# A nanobody against a Patescibacteria helix-turn-helix protein

The surface this nanobody comes to cover is made of short stretches of helix and adjoining loop, with a mixture of oily and charged side chains. It belongs to a helix-turn-helix transcriptional regulator from the Patescibacteria group, and the sequence shown may be a single domain of that protein.

Target sequence: MQTQLSLGQKIRYARRSLGMSQKELGEMLNLSDKAVSAYEVGRAVPPIETLKDISKFTSKPMSYFINESTKTEQTIAEKIASIEEELRQIKEMLSNQENS

Starting nanobody: QVQLVESGGGSVQAGGSLRLSCAASGNISSLLNIGWFRQAPGKEREGVAALYLPGSFPYYADSVKGRFTVSLDNAKNTVYLQMNSLKPEDTALYYCAARRIGSPGGGSLFFSADYWGQGTQVTVSA

Folding the sequences together gives this model.
């Protein structure tokens, strides 16, 4: 499915969200930029210890990388939070306007 | 905006120690890296030691490994550079510097910085 993210795509998105180059992430991992690129495009699979470091350096939990997930699932949680905030605001408006 | 204020510079004889402090204020939750650069007279500015803030992961230039230690006091939002076994070659103006999350990266070993302190002088006599 086009909405499914590969492990490599998850690594790339996590890195890019921080503004890191492949070379910078590679330096943190003690790896070349070519090794990082290989992980991101799926030519190689990082060892579990490397993936733990990626999780740490990108502030994404291991579950983000290991579990099947999509951008849609992440967006749904954000939408729920937004709806909850709107409901809170509507309740406040009703209290202020005497149920107008 | 982030403001960085260094302190702790001074003069010391070779083999001595100094500790530099960098107090960070403002929107510090927006920072990815914070660390130390130095510039000796007639030389280009170089990275010394930095803390990658996710997980508080330290990293160092080869010339200072084993002698310098970077650390963070989260309660004071202050980054320290403990400098031991100082050499005359360590004489420089030392800058605290920081990079925002999402800001494009710079060089290969050390980050491109968005915020800079004024610098504190370290002088090591033979």
């Amino acid at each position: 499915m086009q909405t499914q993210l590969s492990l490599g795509q998850k690594i790339r998105y996590a890195r890019r969200s921080l503004g890191m180059s492949q070379k910078e992430l590679g330096e943190m991992l003690n790896l070349s930029d070519k090794a990082v690129s290989a992980y991101e495009v799926g030519r190689a699979v990082p060892p579990i210890e490397t993936l733990k470091d990626i999780s740490k350096f990108t502030s994404k939990p291991m579950s983000y990388f290991i579990n099947e997930s999509t951008k849609t699932e992440q967006t749904i949680a954000e939408k729920i939070a937004s709806i909850e905030e709107e409901l809170r605001q509507i309740k406040e408006m009703l209290s202020n306007q005497e149920n107008s | 905006q982030v403001q960085l204020v260094e302190s702790g510079g001074g003069s010391v004889q070779a083999g001595g120690s100094l500790r530099l402090s960098c107090a960070a204020s403002g929107n510090i939750s927006s920072l990815l890296n914070i660390g130390w650069f130095r510039q000796a007279p007639g030389k280009e500015r170089e990275g010394v030691a930095a803390l990658y803030l996710p997980g508080s992961f330290p990293y160092y230039a080869d010339s200072v490994k084993g002698r310098f230690t970077v650390s963070l006091d989260n309660a004071k939002n202050t980054v320290y550079l403990q400098m031991n076994s100082l050499k005359p070659e360590d004489t420089a103006l030392y800058y605290c510097a920081a990079r925002r999350i999402g800001s494009p990266g710079g060089g290969s070993l050390f980050f491109s910085a968005d915020y800079w302190g004024q610098g504190t002088q370290v002088t090591v006599s033979a």

Residues are numbered sequentially along each chain, not by an antibody scheme. On the target, the site comprises Ser17, Leu18, Lys23, Glu24, Glu27, Met28, Lys56 and Phe57 in helices, and Gly19, Met20 and Ser59 in loops.

All structures here are predictions, and every verdict on binding is computed from them rather than measured. Each candidate carries one mutation in a binding loop (CDR1, CDR2 or CDR3) and is compared with the running best, which is initially the starting nanobody.

## The CDR3 and CDR2 loops

What does Gly102Leu do in CDR3? The starting nanobody has no reliable placement on the target, so the glycine has no known partners. The mutation is predicted to be deleterious. The candidate has no dependable pose either, leaving no contacts to explain the result.

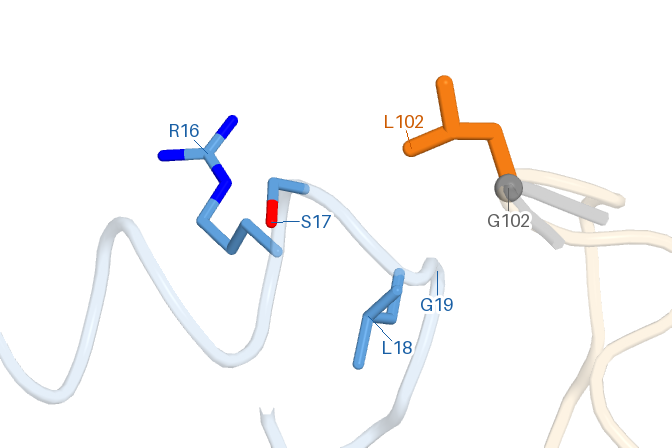
Gly102Leu near target Arg16, Ser17, Leu18 and Gly19, with the old side chain gray, the new one orange and target residues blue. In every panel, a dashed line is a polar contact in that particular model; the text counts only contacts that most of the models share.

How does Tyr52Ala fare in CDR2? The tyrosine's contacts are likewise unknown. Predicted binding is weaker, and the placement stays uncertain. Losing a large aromatic side chain may remove useful binding surface.

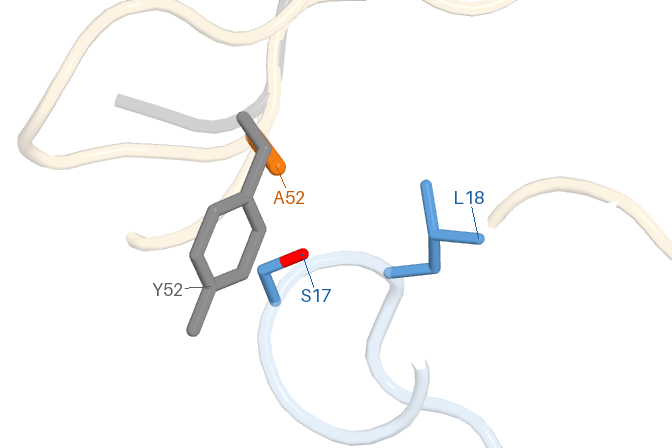
Tyr52Ala near target Ser17 and Leu18, with the old binder laid onto the new pose.

What about adding a ring to CDR2 with Gly55Tyr? The glycine has no assignable contacts. This mutation is expected to hurt. No trustworthy pose emerges, so the cause is unclear.

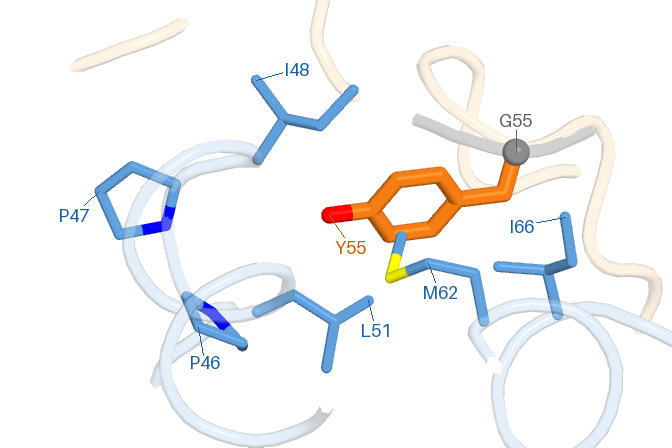
Gly55Tyr near target Pro46, Pro47 and Ile48, with the old binder laid onto the new pose.

What happens with Phe57Ile, also in CDR2? The nanobody's phenylalanine has no established partner. The mutation is predicted to be beneficial, and this candidate becomes the running best. A credible pose now appears, with Ile57 resting against target Met28, Lys56 and Phe57. The branched side chain plausibly suits this largely nonpolar patch.

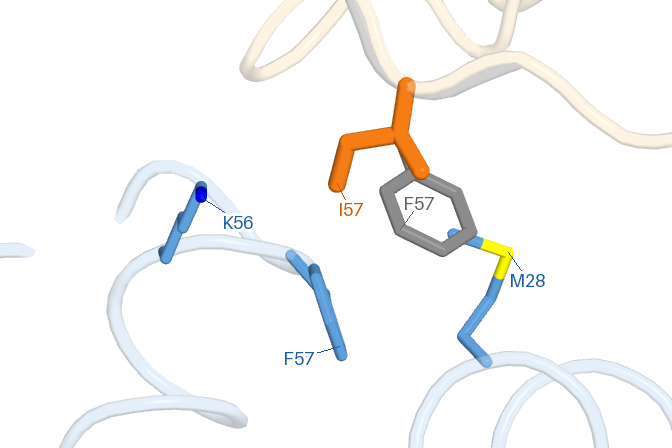
Phe57Ile with target Met28, Lys56 and Phe57.

## CDR3 and CDR1 along the target's Leu18 to Met28 stretch

What is the effect of Gly107His in CDR3? The glycine grazes target Ser21, Lys23 and Glu24. Predicted binding is much weaker, and the pose becomes unreliable. There may be no room for a ring here, or the loop may need glycine's flexibility.

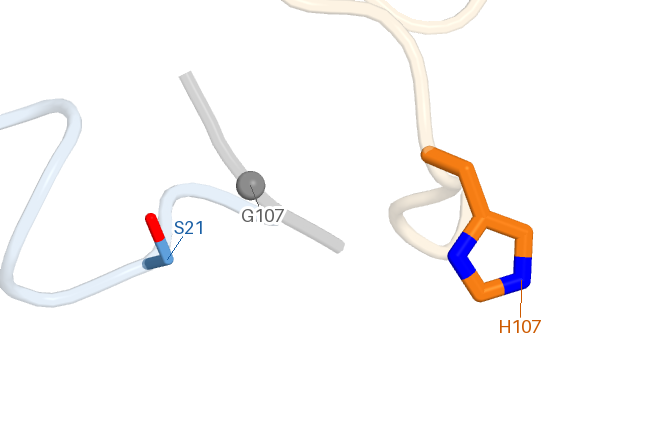
Gly107His near target Ser21, with the variant laid onto the earlier pose.

How does Ile101Val compare? This CDR3 isoleucine lies against target Leu18. Shortening it is predicted to destabilize the complex, and the nanobody loses its clear placement. Valine is only one carbon smaller, which suggests that the hydrophobic contact depends on reach.

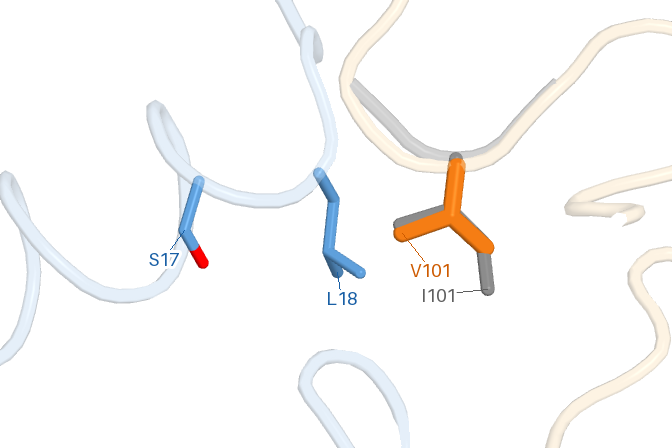
Ile101Val near target Ser17 and Leu18.

What follows from Pro104Thr? The CDR3 proline only brushes target Gly19. The mutation is expected to hurt, and no firm pose remains. So slight a contact does not account for the loss.

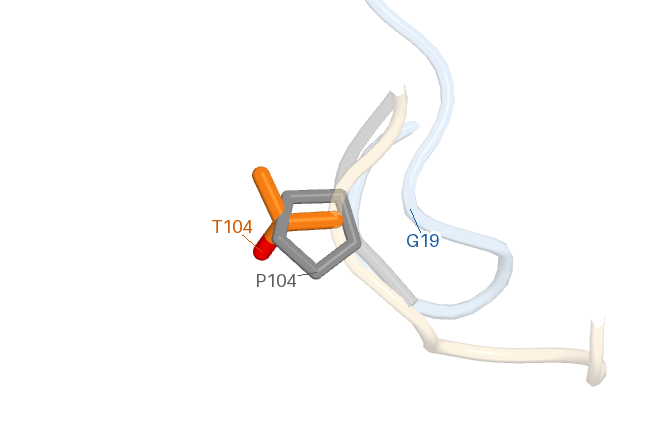
Pro104Thr near target Gly19.

What does Leu109Arg bring to CDR3? The leucine sits against target Glu24, Glu27 and Met28, and its backbone hydrogen-bonds to Glu27. The mutation is predicted to be strongly deleterious, leaving the pose uncertain. Although arginine could in principle pair with the glutamates, its long side chain may not fit.

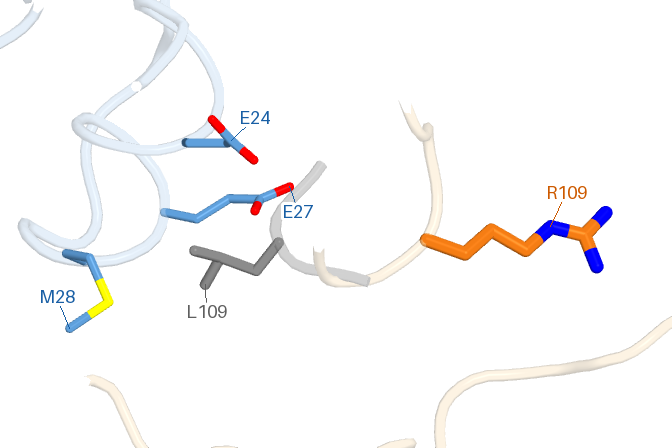
Leu109Arg near target Glu24, Glu27 and Met28.

How does CDR1 respond to Leu32His? The leucine leans on target Leu18. Predicted binding is far weaker, and the complex has no dependable arrangement. A polar ring is probably a poor substitute in a contact between two leucines.

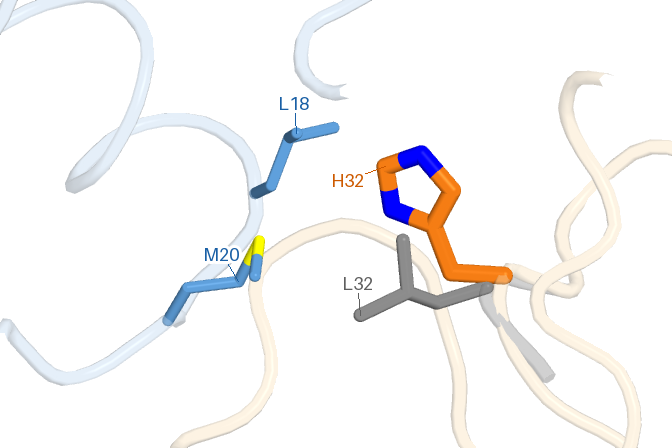
Leu32His near target Leu18 and Met20.

What if the side chain at 109 is removed, with Leu109Gly? The leucine still contacts target Glu24, Glu27 and Met28, with a backbone hydrogen bond to Glu27. The mutation is predicted to stabilize the complex greatly, giving a new running best that also carries Ile57.

Gly109 only skims Glu24, but the pose shifts. Nanobody Leu32 moves from target Leu18 to Met20. Nanobody Tyr52 gives up a hydrogen bond to the backbone of target Phe57, and instead lies against Glu24 and hydrogen-bonds to it. The leucine may have been propping the nanobody away from a better fit, despite making contacts of its own.

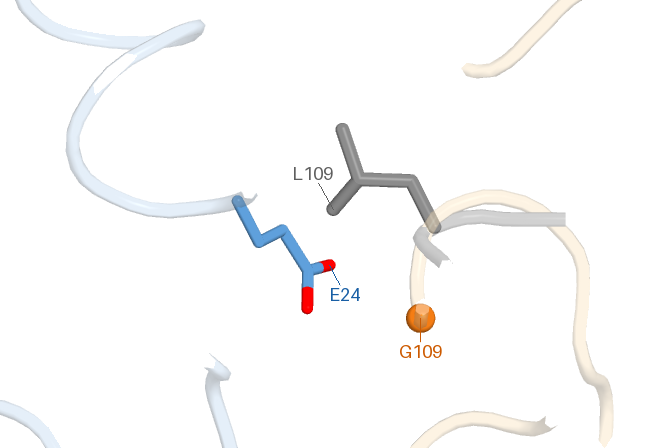
Leu109Gly near target Glu24, with the old binder laid onto the new pose.

How does Ser103Phe turn out? This CDR3 serine lightly touches target Leu18 and Gly19. The mutation is expected to hurt badly, and the placement becomes doubtful. A bulky ring may disturb the loop next to Ile101 and Gly102.

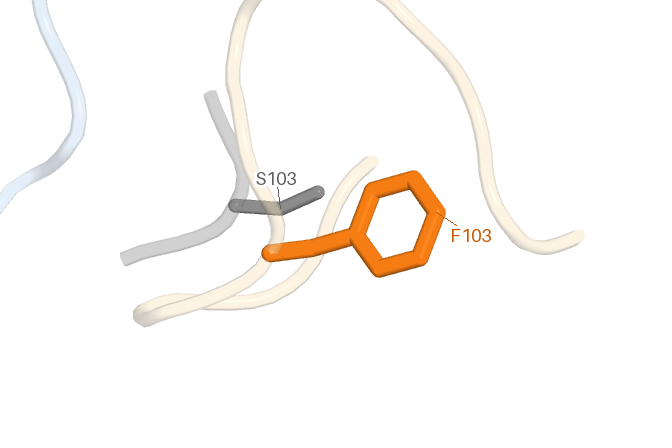
Ser103Phe, with no target residue close enough to be drawn.

And what of Gly109Phe? The glycine has just a glancing contact with target Glu24. Predicted binding is much weaker, with no reliable pose. Leucine, arginine and phenylalanine all fare worse than glycine here, suggesting that this position needs to stay small.

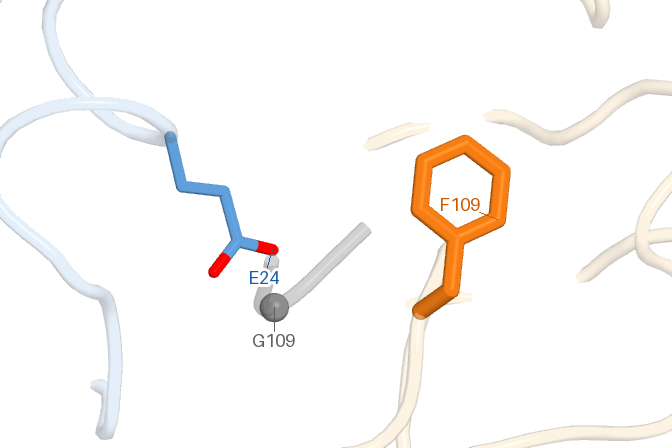
Gly109Phe near target Glu24.

## CDR1 and CDR3 around the site

What does Ser29Arg do in CDR1? The serine has no lasting contact with the target. The mutation is predicted to be strongly deleterious. The pose shifts, but the arginine finds no steady partner either, so direct contacts do not explain the result.

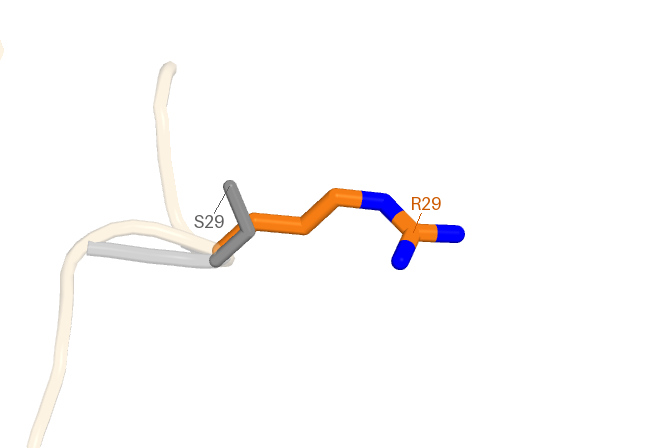
Ser29Arg, with no target residue close enough to be drawn.

How does Pro104Leu fare? The proline still grazes target Gly19. Leucine is predicted to destabilize the complex considerably. It makes no consistent contact with the target, and the loss of so faint a touch says little about the cause.

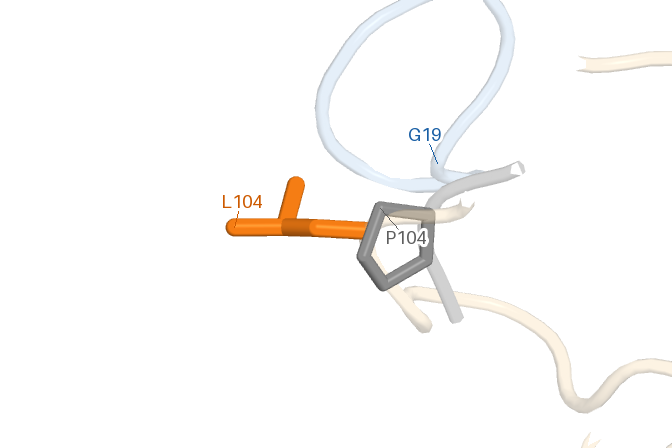
Pro104Leu near target Gly19.

What comes of Gly26Tyr in CDR1? The glycine makes no steady contact with the target. Predicted binding is far weaker. The tyrosine reaches target Glu92, outside the site, and the pose shifts.

Nanobody Leu32 returns from target Met20 to Leu18, and Ile57 regains target Lys56. Tyr52 abandons Glu24 for the backbone of target Phe57. This largely reverses the rearrangement seen with Leu109Gly, so the new contact may come at the cost of the better fit.

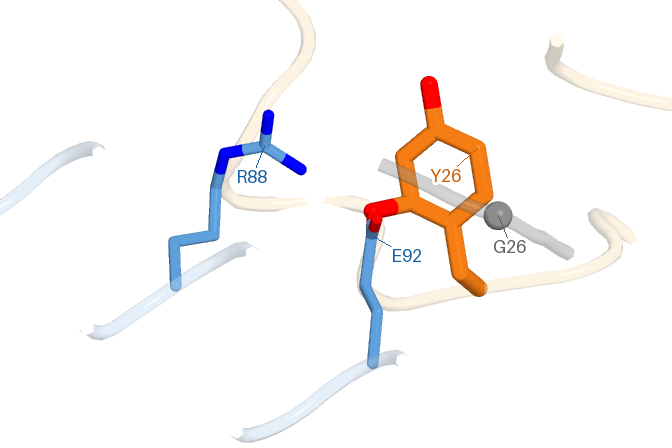
Gly26Tyr near target Arg88 and Glu92, with the old binder laid onto the new pose.

What is the result of Arg99Tyr in CDR3? The arginine forms a salt bridge with target Glu24 and a hydrogen bond to the backbone of Gly19. The mutation is expected to hurt severely, and the pose is no longer trustworthy. Tyrosine has no positive charge and probably cannot reproduce this pair of links.

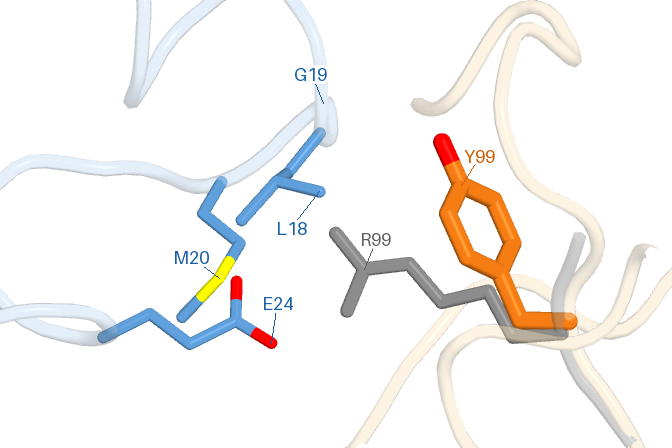
Arg99Tyr near target Leu18, Gly19, Met20 and Glu24.

## CDR2 and the middle of CDR3

What does Ile57Tyr change in CDR2? The isoleucine rests on target Met28 and Phe57. The mutation is expected to help, and the candidate becomes the running best, keeping Gly109. Tyr57 retains both contacts, lies against target Glu27, and hydrogen-bonds to that residue's side chain and backbone. Meanwhile, nanobody Tyr52 loses contact with target Phe57, and nanobody Tyr59 with Met28.

The new hydrogen bonds probably outweigh those losses. The starting phenylalanine lacks the hydroxyl, but it was also paired with Leu109, so the two rings are not directly comparable.

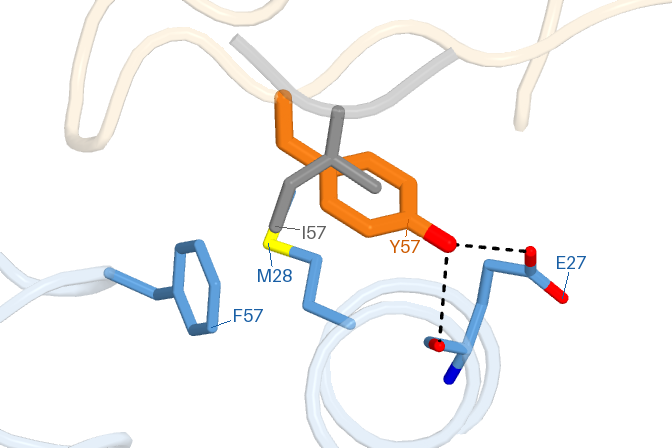
Ile57Tyr with target Glu27, Met28 and Phe57.

How does Pro104Tyr compare? The proline again makes only light contact with target Gly19. The mutation is predicted to be neutral, and the running best keeps its proline. Tyrosine brushes Gly19 in much the same way. The contacts do not show why it is tolerated when threonine and leucine, tried in earlier designs, are not.

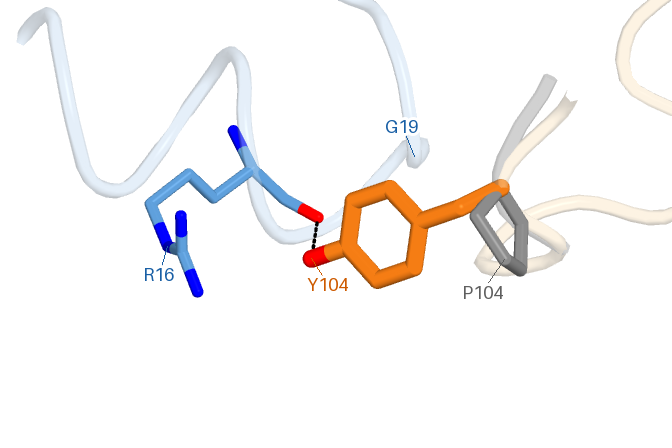
Pro104Tyr near target Arg16 and Gly19.

What happens with Pro54Ala in CDR2? The proline sits against target Phe57. Predicted binding is about the same, so the running best stands. Alanine preserves the contact, suggesting that a small nonpolar group is enough.

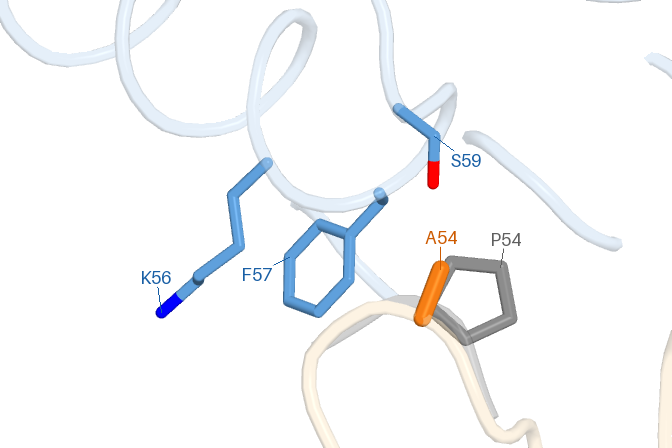
Pro54Ala near target Lys56, Phe57 and Ser59.

## The interface as a whole

The best design overall differs from the start by Phe57Tyr, reached by way of isoleucine, and Leu109Gly. Its predicted binding is far stronger, and its modelled interface is well defined.

Final nanobody: QVQLVESGGGSVQAGGSLRLSCAASGNISSLLNIGWFRQAPGKEREGVAALYLPGSYPYYADSVKGRFTVSLDNAKNTVYLQMNSLKPEDTALYYCAARRIGSPGGGSGFFSADYWGQGTQVTVSA

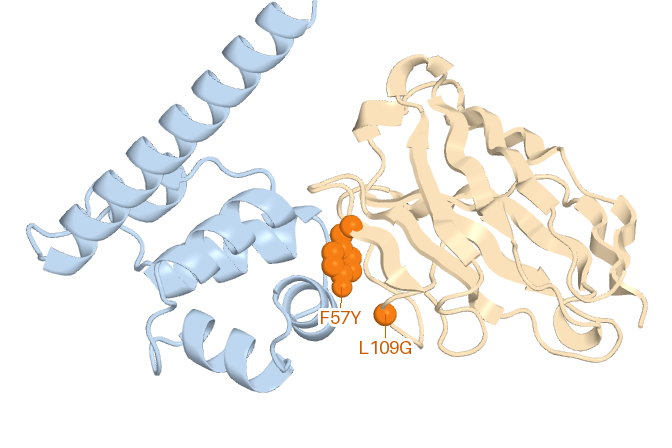
The final complex, with the target pale blue, the binder pale orange and the side chains that differ from the start as orange spheres.

What does this target want from a binder? The predictions favor nonpolar side chains with enough reach at its Leu18 and Met20. Nanobody Leu32 covers both, while Ile101 lies against Leu18 and Gly102 forms a backbone-to-backbone hydrogen bond with it. At the second nonpolar patch, nanobody Tyr57 covers target Met28 and Phe57, and either proline or alanine at 54 serves against that phenylalanine.

The predictions also favor well-placed polar partners for the target's glutamates. Nanobody Arg99 pairs with Glu24 while holding the backbone of Gly19. Tyr52 hydrogen-bonds to Glu24 while resting on Met20 and Met28, and Tyr57 hydrogen-bonds to Glu27. Nanobody Tyr59 lies against Glu27, and Phe110 against Lys23, Glu24 and Glu27, though neither is tested by mutation.

Glycine is preferred at nanobody positions 107 and 109, and the predictions disfavor bulk there and at 103. They also argue against shortening Ile101, placing histidine at 32 or giving up Arg99. Even positions without steady contacts call for care, since the large side chains tried at 26 and 29 shift the pose and sharply weaken predicted binding.